A binder for this site has to satisfy the backbone hydrogen bonds along the edge of a β-strand while fitting its side chains to a surface that mixes aromatic, aliphatic and charged groups. The target is the GIY-YIG domain of UvrABC system protein C from Salinispora tropica. All structures and effects described here come from computation on the interface, and none from experiment.

Target sequence: ESPGVYRFRDGTGRVIYVGKARNLRNRLNSYFADPVNLHQRTRQMVFTAESVDWISVATEVEALQQEFTEIKQYDPRFNV

Starting 70-residue minibinder: QPGALSPAERRRARRRALEAWRRARASGRRPGIVEFEVESPDGRSAGLVMIDLPPEQAERAVDRFLRLLQ

Predicted starting complex, target first:
């Protein structure tokens, strides 16, 4: 329902994927509720992850900017 | 940083998150999937989902999450 940015982390706490969404709940549900429809690389990322944290932001533009900053900061191995 | 938590709020949030994690593991339903959500005074929200983490890693994940809210 709100835009935001999320981070998937492996068991050591390393950020392995950063994403943004217009509706955080819908996006996160898509990763966990119906994994058979995920692309192979995405399934591998979700299988590797042991936590996800997210923060809502005010606008989609802010989410895009935050995502960009965090990809540069963390260099997550599953972001292309 | 909108909605920074006071020290008391952080301690309560930490306790609540770890209690939820312990409850999920004791239940045996799903491998430790726990969702914990916090709403800041300015109406923004943040959350943490933990997936089958061992105890020490769950504590680290909760502490890391709470630090991001400062």
């Amino acid at each position: 329902e709100s835009p935001g940015v999320y981070r998937f982390r492996d068991g050591t706490g390393r950020v392995i994927y950063v994403g943004k969404a217009r509706n955080l709940r819908n996006r996160l549900n898509s990763y966990f509720a119906d994994p058979v429809n995920l692309h192979q690389r995405t399934r591998q990322m979700v299988f590797t992850a042991e936590s996800v944290d997210w923060i809502s932001v005010a606008t989609e533009v802010e989410a895009l900017q935050q995502e960009f900053t965090e990809i540069k900061q963390y260099d997550p191995r599953f972001n292309v | 940083q909108p909605g920074a938590l006071s020290p008391a709020e952080r301690r309560r949030a930490r306790r609540r998150a770890l209690e939820a994690w312990r409850r999920a593991r004791a239940s045996g339903r799903r491998p430790g999937i726990v969702e914990f959500e916090v709403e800041s005074p300015d109406g923004r929200s943040a959350g943490l989902v933990m997936i089958d983490l061992p105890p020490e890693q769950a504590e680290r994940a909760v502490d890391r999450f709470l630090r991001l809210l400062q």

The binder's second strand pairs with the target backbone at target E50, V52, W54 and S56. Target residues are always marked as such, and all others are the binder's. Each mutant is compared with the working design, the best sequence so far.

V49L alters a second-strand valine whose only contact is a backbone hydrogen bond to target V52. Swap in leucine and the design ends up a stronger predicted binder. L49 keeps that bond and reaches target F32 and W54, probably burying aromatic surface that valine is too short to cover. This becomes the working design.

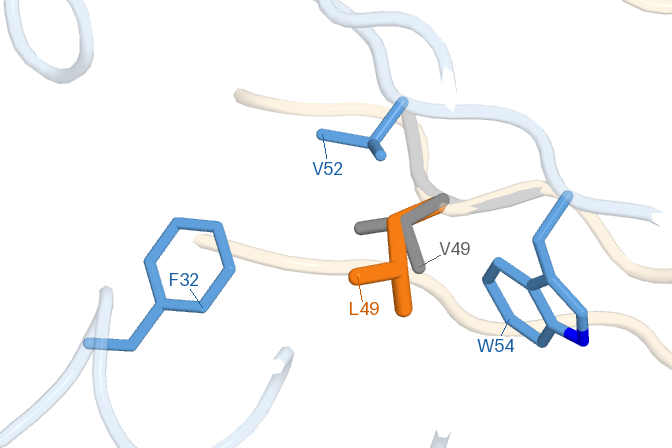
V49L is shown with target F32, V52 and W54, with the old side chain gray, the new one orange and target residues blue. Throughout, dashed lines are the polar contacts of just the one model drawn; the text goes by what most predictions agree on, which may be fewer bonds.

L49Q replaces that leucine, while L68R replaces a second-helix leucine that grazes target R7, R9 and D53. Consider this pair, which tends to worsen computed binding. Q49 lies against target V52 and W54 but loses target F32. R68 gains salt bridges to target D53 and E70 and a hydrogen bond to target Y74, yet sits near the like-charged target R7 and R9. Lost nonpolar contact, repulsion or both could be responsible.

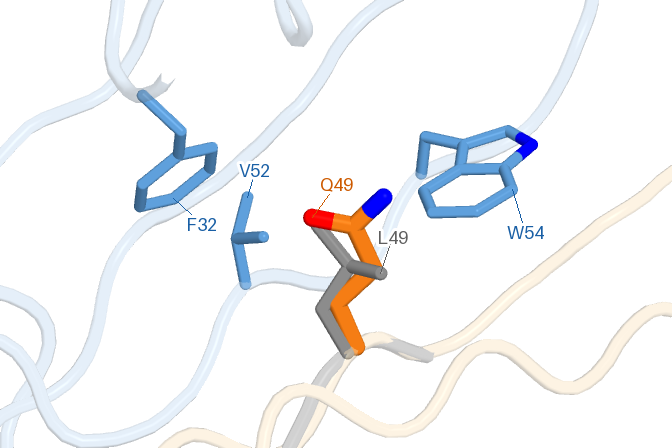
L49Q is shown with target F32, V52 and W54.

S45I changes a second-strand serine hydrogen-bonded through its backbone to target S56, and L69Y a second-helix leucine that brushes target I55. What they produce together is far weaker predicted binding. I45 meets target W54 as E35 leaves it, and Y69 hydrogen-bonds to target R7 and D53. These mostly favorable-looking contacts do not explain the drop.

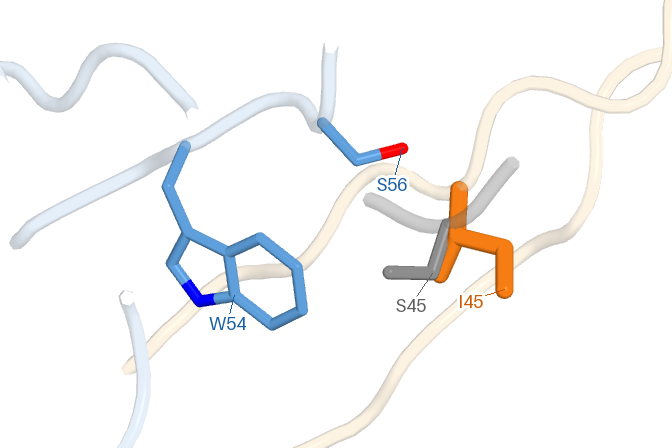
S45I is shown with target W54 and S56.

S45I alone tests the serine paired with target S56. Swap it in and the mutant is expected to bind much like the working design. The backbone bonds persist and isoleucine adds no packing, which may be why little changes.

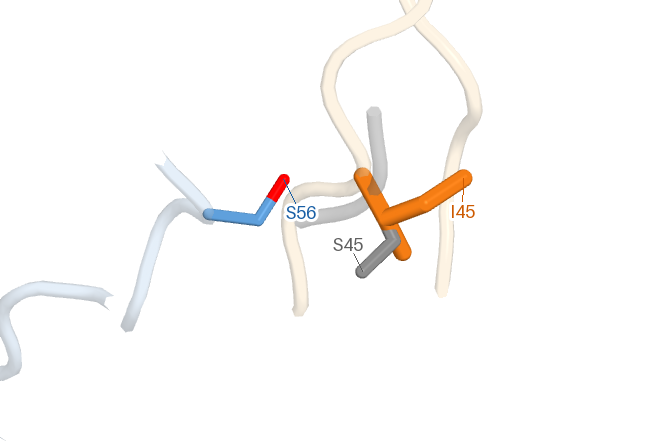
S45I is shown with target S56.

L69Y alone replaces the leucine at the fringe of target I55. Consider this mutation, which tends to worsen modelled binding. Tyrosine only skims that residue here, and E35 again loses contact with target W54. The cause is unclear, but L69Y plausibly accounts for part of the double mutant's loss.

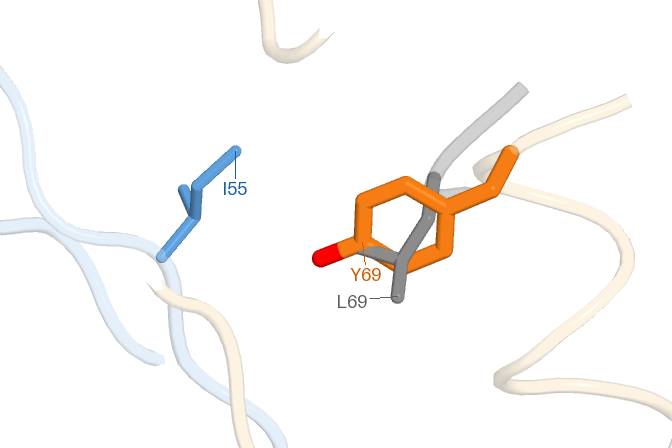
L69Y is shown with target I55.

E37G removes a first-strand glutamate that forms a salt bridge with target R25 and leans on target W54. What it produces is essentially unaltered predicted binding. Glycine makes no lasting contact, but E35 also pairs with target R25 and may suffice. The working design keeps E37.

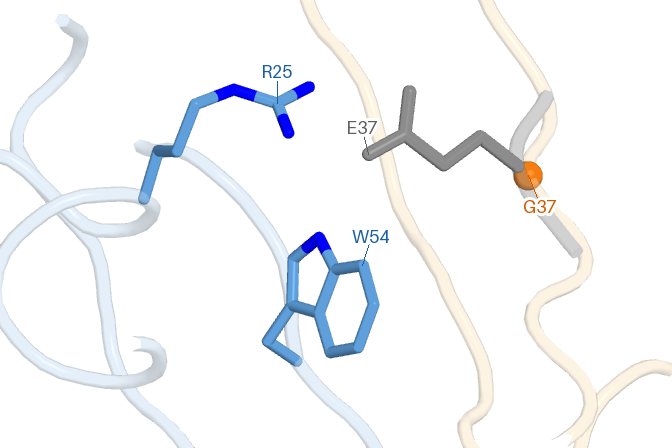
E37G is shown with target R25 and W54.

S45L returns to the serine opposite target S56. Swap in leucine and the design ends up a weaker binder in the model. The backbone bonds survive, while E37 now lies near the like-charged target E1. Leucine may suit this strand position less well than serine or isoleucine, though its own contacts offer no explanation.

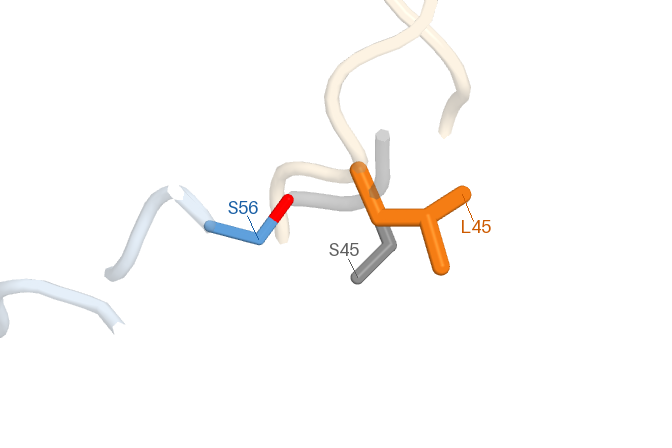
S45L is shown with target S56.

L49Y puts a ring in place of the leucine resting against target F32 and W54. Consider this exchange, which tends to leave computed binding alone. Y49 keeps target W54 and trades target F32 for target L28, suggesting that ample nonpolar surface matters more than the exact partner. L49 stays.

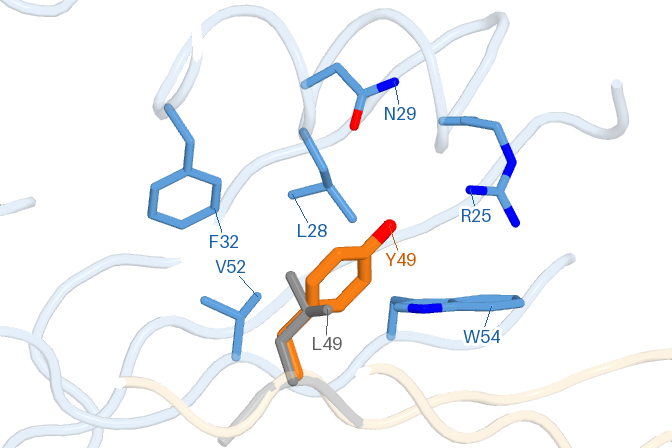
L49Y is shown with target R25, L28, N29, F32, V52 and W54.

S40L changes a first-strand serine with no lasting target contact, and comes with S45I opposite target S56. What the pair produces is far tighter predicted binding. L40 only brushes target I55, and I45 keeps the same backbone bonds. So little new contact hardly explains the gain, although leucine might steady the binder's own fold. Both mutations enter the working design.

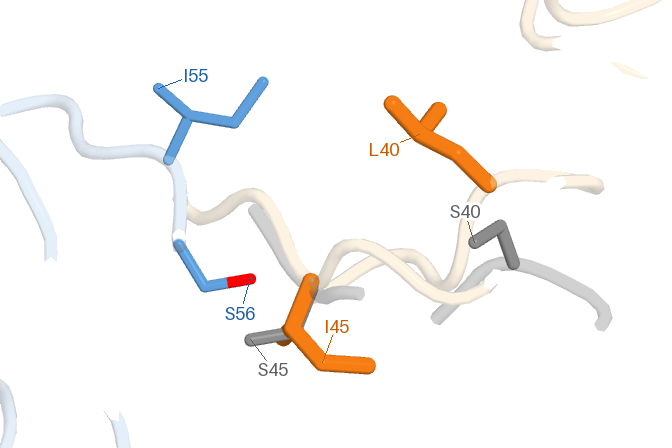
S40L and S45I are shown with target I55 and S56.

I45S reverts the isoleucine now paired with target S56. Swap serine back in and predicted binding ends up about level with the working design. The backbone bonds remain, and L40 settles against target I55. This points to S40L as the source of the preceding gain. The working design retains I45.

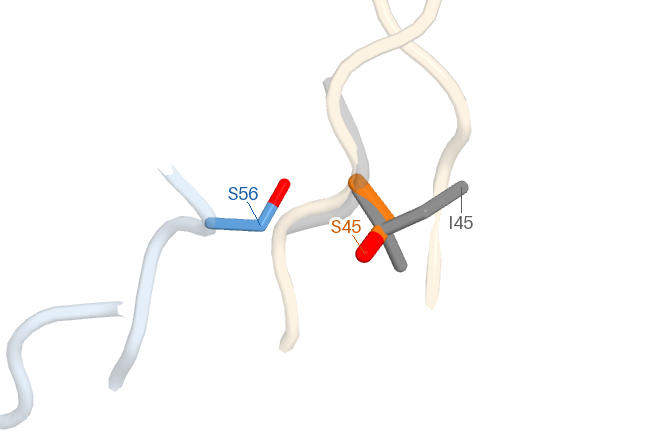
I45S is shown with target S56.

I45Y replaces the same isoleucine, which holds target S56 only through its backbone. Consider the tyrosine, which tends to leave modelled binding unchanged. It spreads over target S2, L24, W54 and S56, while L49 loses target F32, so gains and losses may cancel. It is not carried forward.

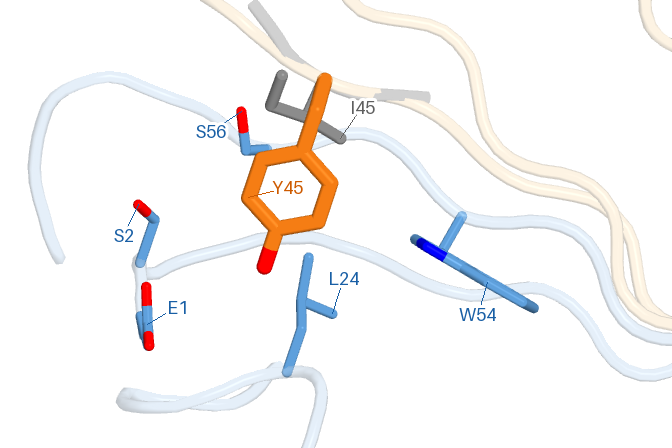
I45Y is shown with target E1, S2, L24, W54 and S56.

G47W adds bulk at a second-strand glycine whose backbone pairs with target W54. What it produces, where the target is concerned, is much the same computed binding. W47 keeps the pairing and contacts target L24, R25, L28 and W54, but E35 loses target W54 and E37 its salt bridge to target R25. The indole seems to exchange old contacts for new, and G47 stays.

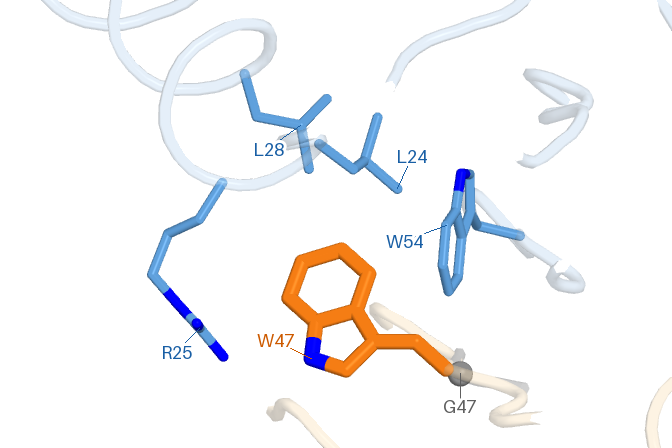
G47W is shown with target L24, R25, L28 and W54.

G47W is next combined with I51F, at a second-strand isoleucine that touches target F32 and pairs with target E50. Swap in both and the design ends up a weaker predicted binder. F51 lies against target A49 and E50 but loses target F32. Since G47W alone is neutral, phenylalanine is the likelier cause, perhaps fitting poorly where the branched isoleucine sits, at least with W47 present.

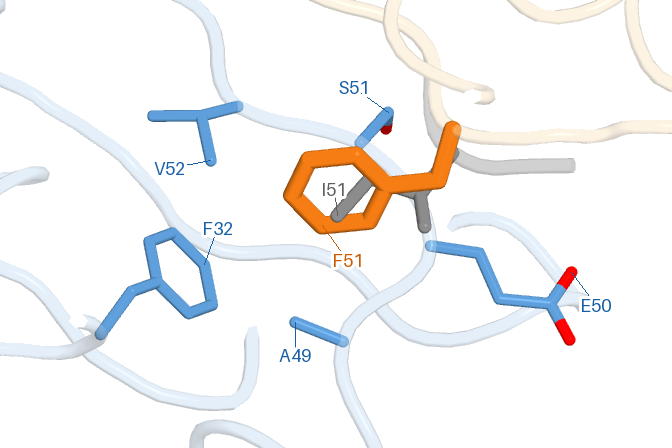
I51F is shown with target F32, A49, E50, S51 and V52.

L68S shortens the helix leucine that skims target R7, R9 and D53. Consider this mutation, which tends to leave expected binding alone. Serine retains only a faint contact with target D53, suggesting that the leucine contributes little to the interface. The working design is unchanged.

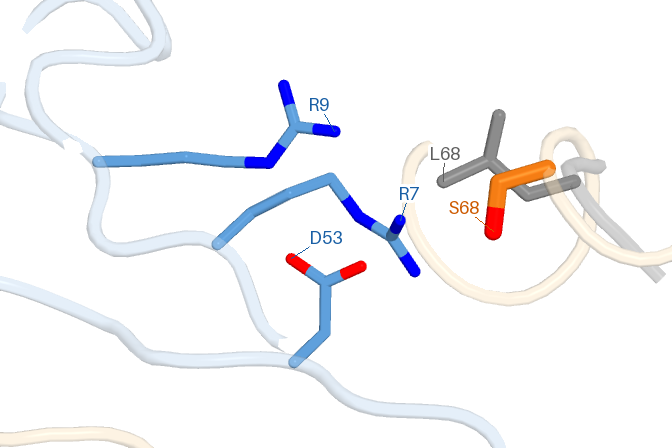
L68S is shown with target R7, R9 and D53.

I33N replaces a first-strand isoleucine that has no persistent target contact. What it produces is tighter modelled binding. N33 lightly touches target F32, and I51 extends its contacts to target A49 and S51. The benefit may be indirect, with the second strand seating more closely. N33 joins the working design.

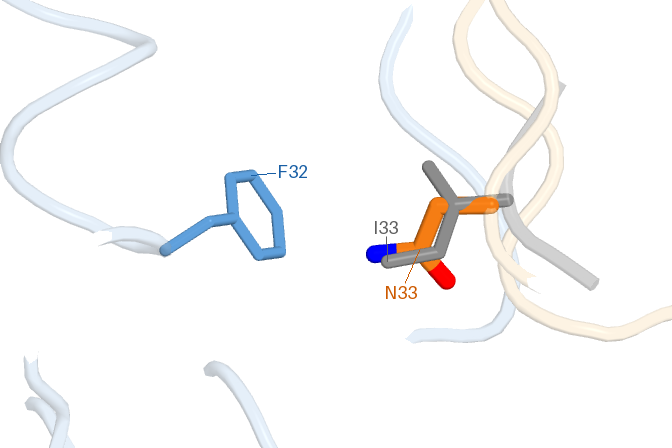
I33N is shown with target F32.

E37I removes the glutamate contacting target R25 and W54, while L48P replaces a second-strand leucine lying loosely along target S51 to W54. Swap in both and the design ends up a far weaker predicted binder, with no reliable bound arrangement from which to read contacts. Proline lacks an amide hydrogen and distorts strands, making it the likelier cause, but neither mutation is tested alone.

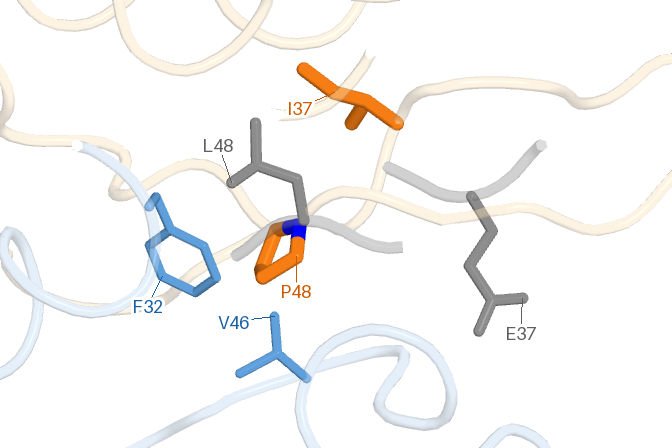
L48P and E37I are shown with target F32 and V46, with the old binder laid onto the new pose.

L48Y changes that same loosely placed leucine, and Q57M a second-helix glutamine that grazes target E50. Consider this combination, which tends to worsen computed binding greatly. Y48 presses against target S51 and D53, and M57 makes no stable contact. E35 and E37 lose their salt bridges to target R25, and L53 leaves target E50. The ring may shift the binder, though the two effects cannot be separated.

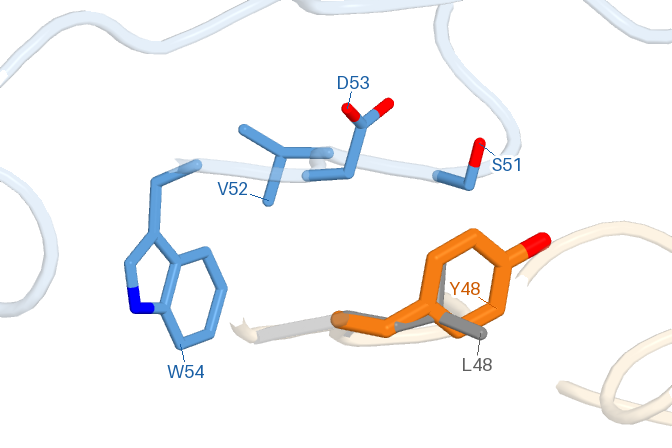
L48Y is shown with target S51, V52, D53 and W54.

R29E reverses the charge of a loop residue with no sustained target contact. What it produces is practically unaltered predicted binding. E29 also stays clear of the target, presumably too distant for its charge to matter, and R29 is kept.

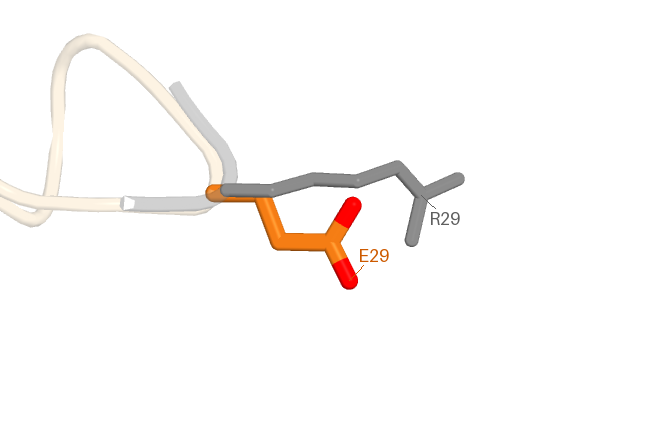
R29E is shown with no target residue near enough to draw.

The best design overall carries I33N, S40L, S45I and V49L. Its interface is confidently modelled, and it is predicted to bind far better than the start.

Final sequence: QPGALSPAERRRARRRALEAWRRARASGRRPGNVEFEVELPDGRIAGLLMIDLPPEQAERAVDRFLRLLQ

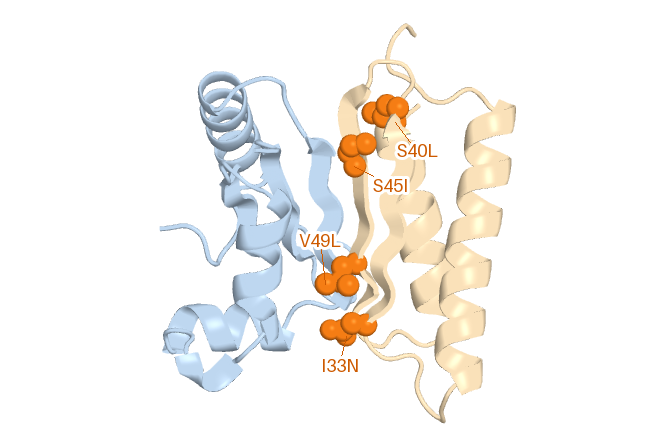
The final complex is shown with the target pale blue, the binder pale orange and the side chains that differ from the start as orange spheres.

The predictions favor an unbroken binder strand whose positions 45, 47, 49 and 51 pair with target S56, W54, V52 and E50, respectively. Position 49 does best with a sizeable, largely nonpolar side chain, leucine or tyrosine, that reaches target W54, and position 51 appears to prefer isoleucine against target F32. Leucine at 40 and asparagine at 33 are favored despite their light contacts. E35 and E37 complement target R25, although E37 is dispensable on its own. Position 45 accepts serine, isoleucine or tyrosine, and extra aromatic contact there or at 47 brings no net gain.

The predictions disfavor leucine at 45 and tyrosine at 69. On the less certain evidence of double mutants, they also argue against proline or tyrosine at 48, glutamine at 49, phenylalanine at 51, and arginine at 68 beside target R7 and R9.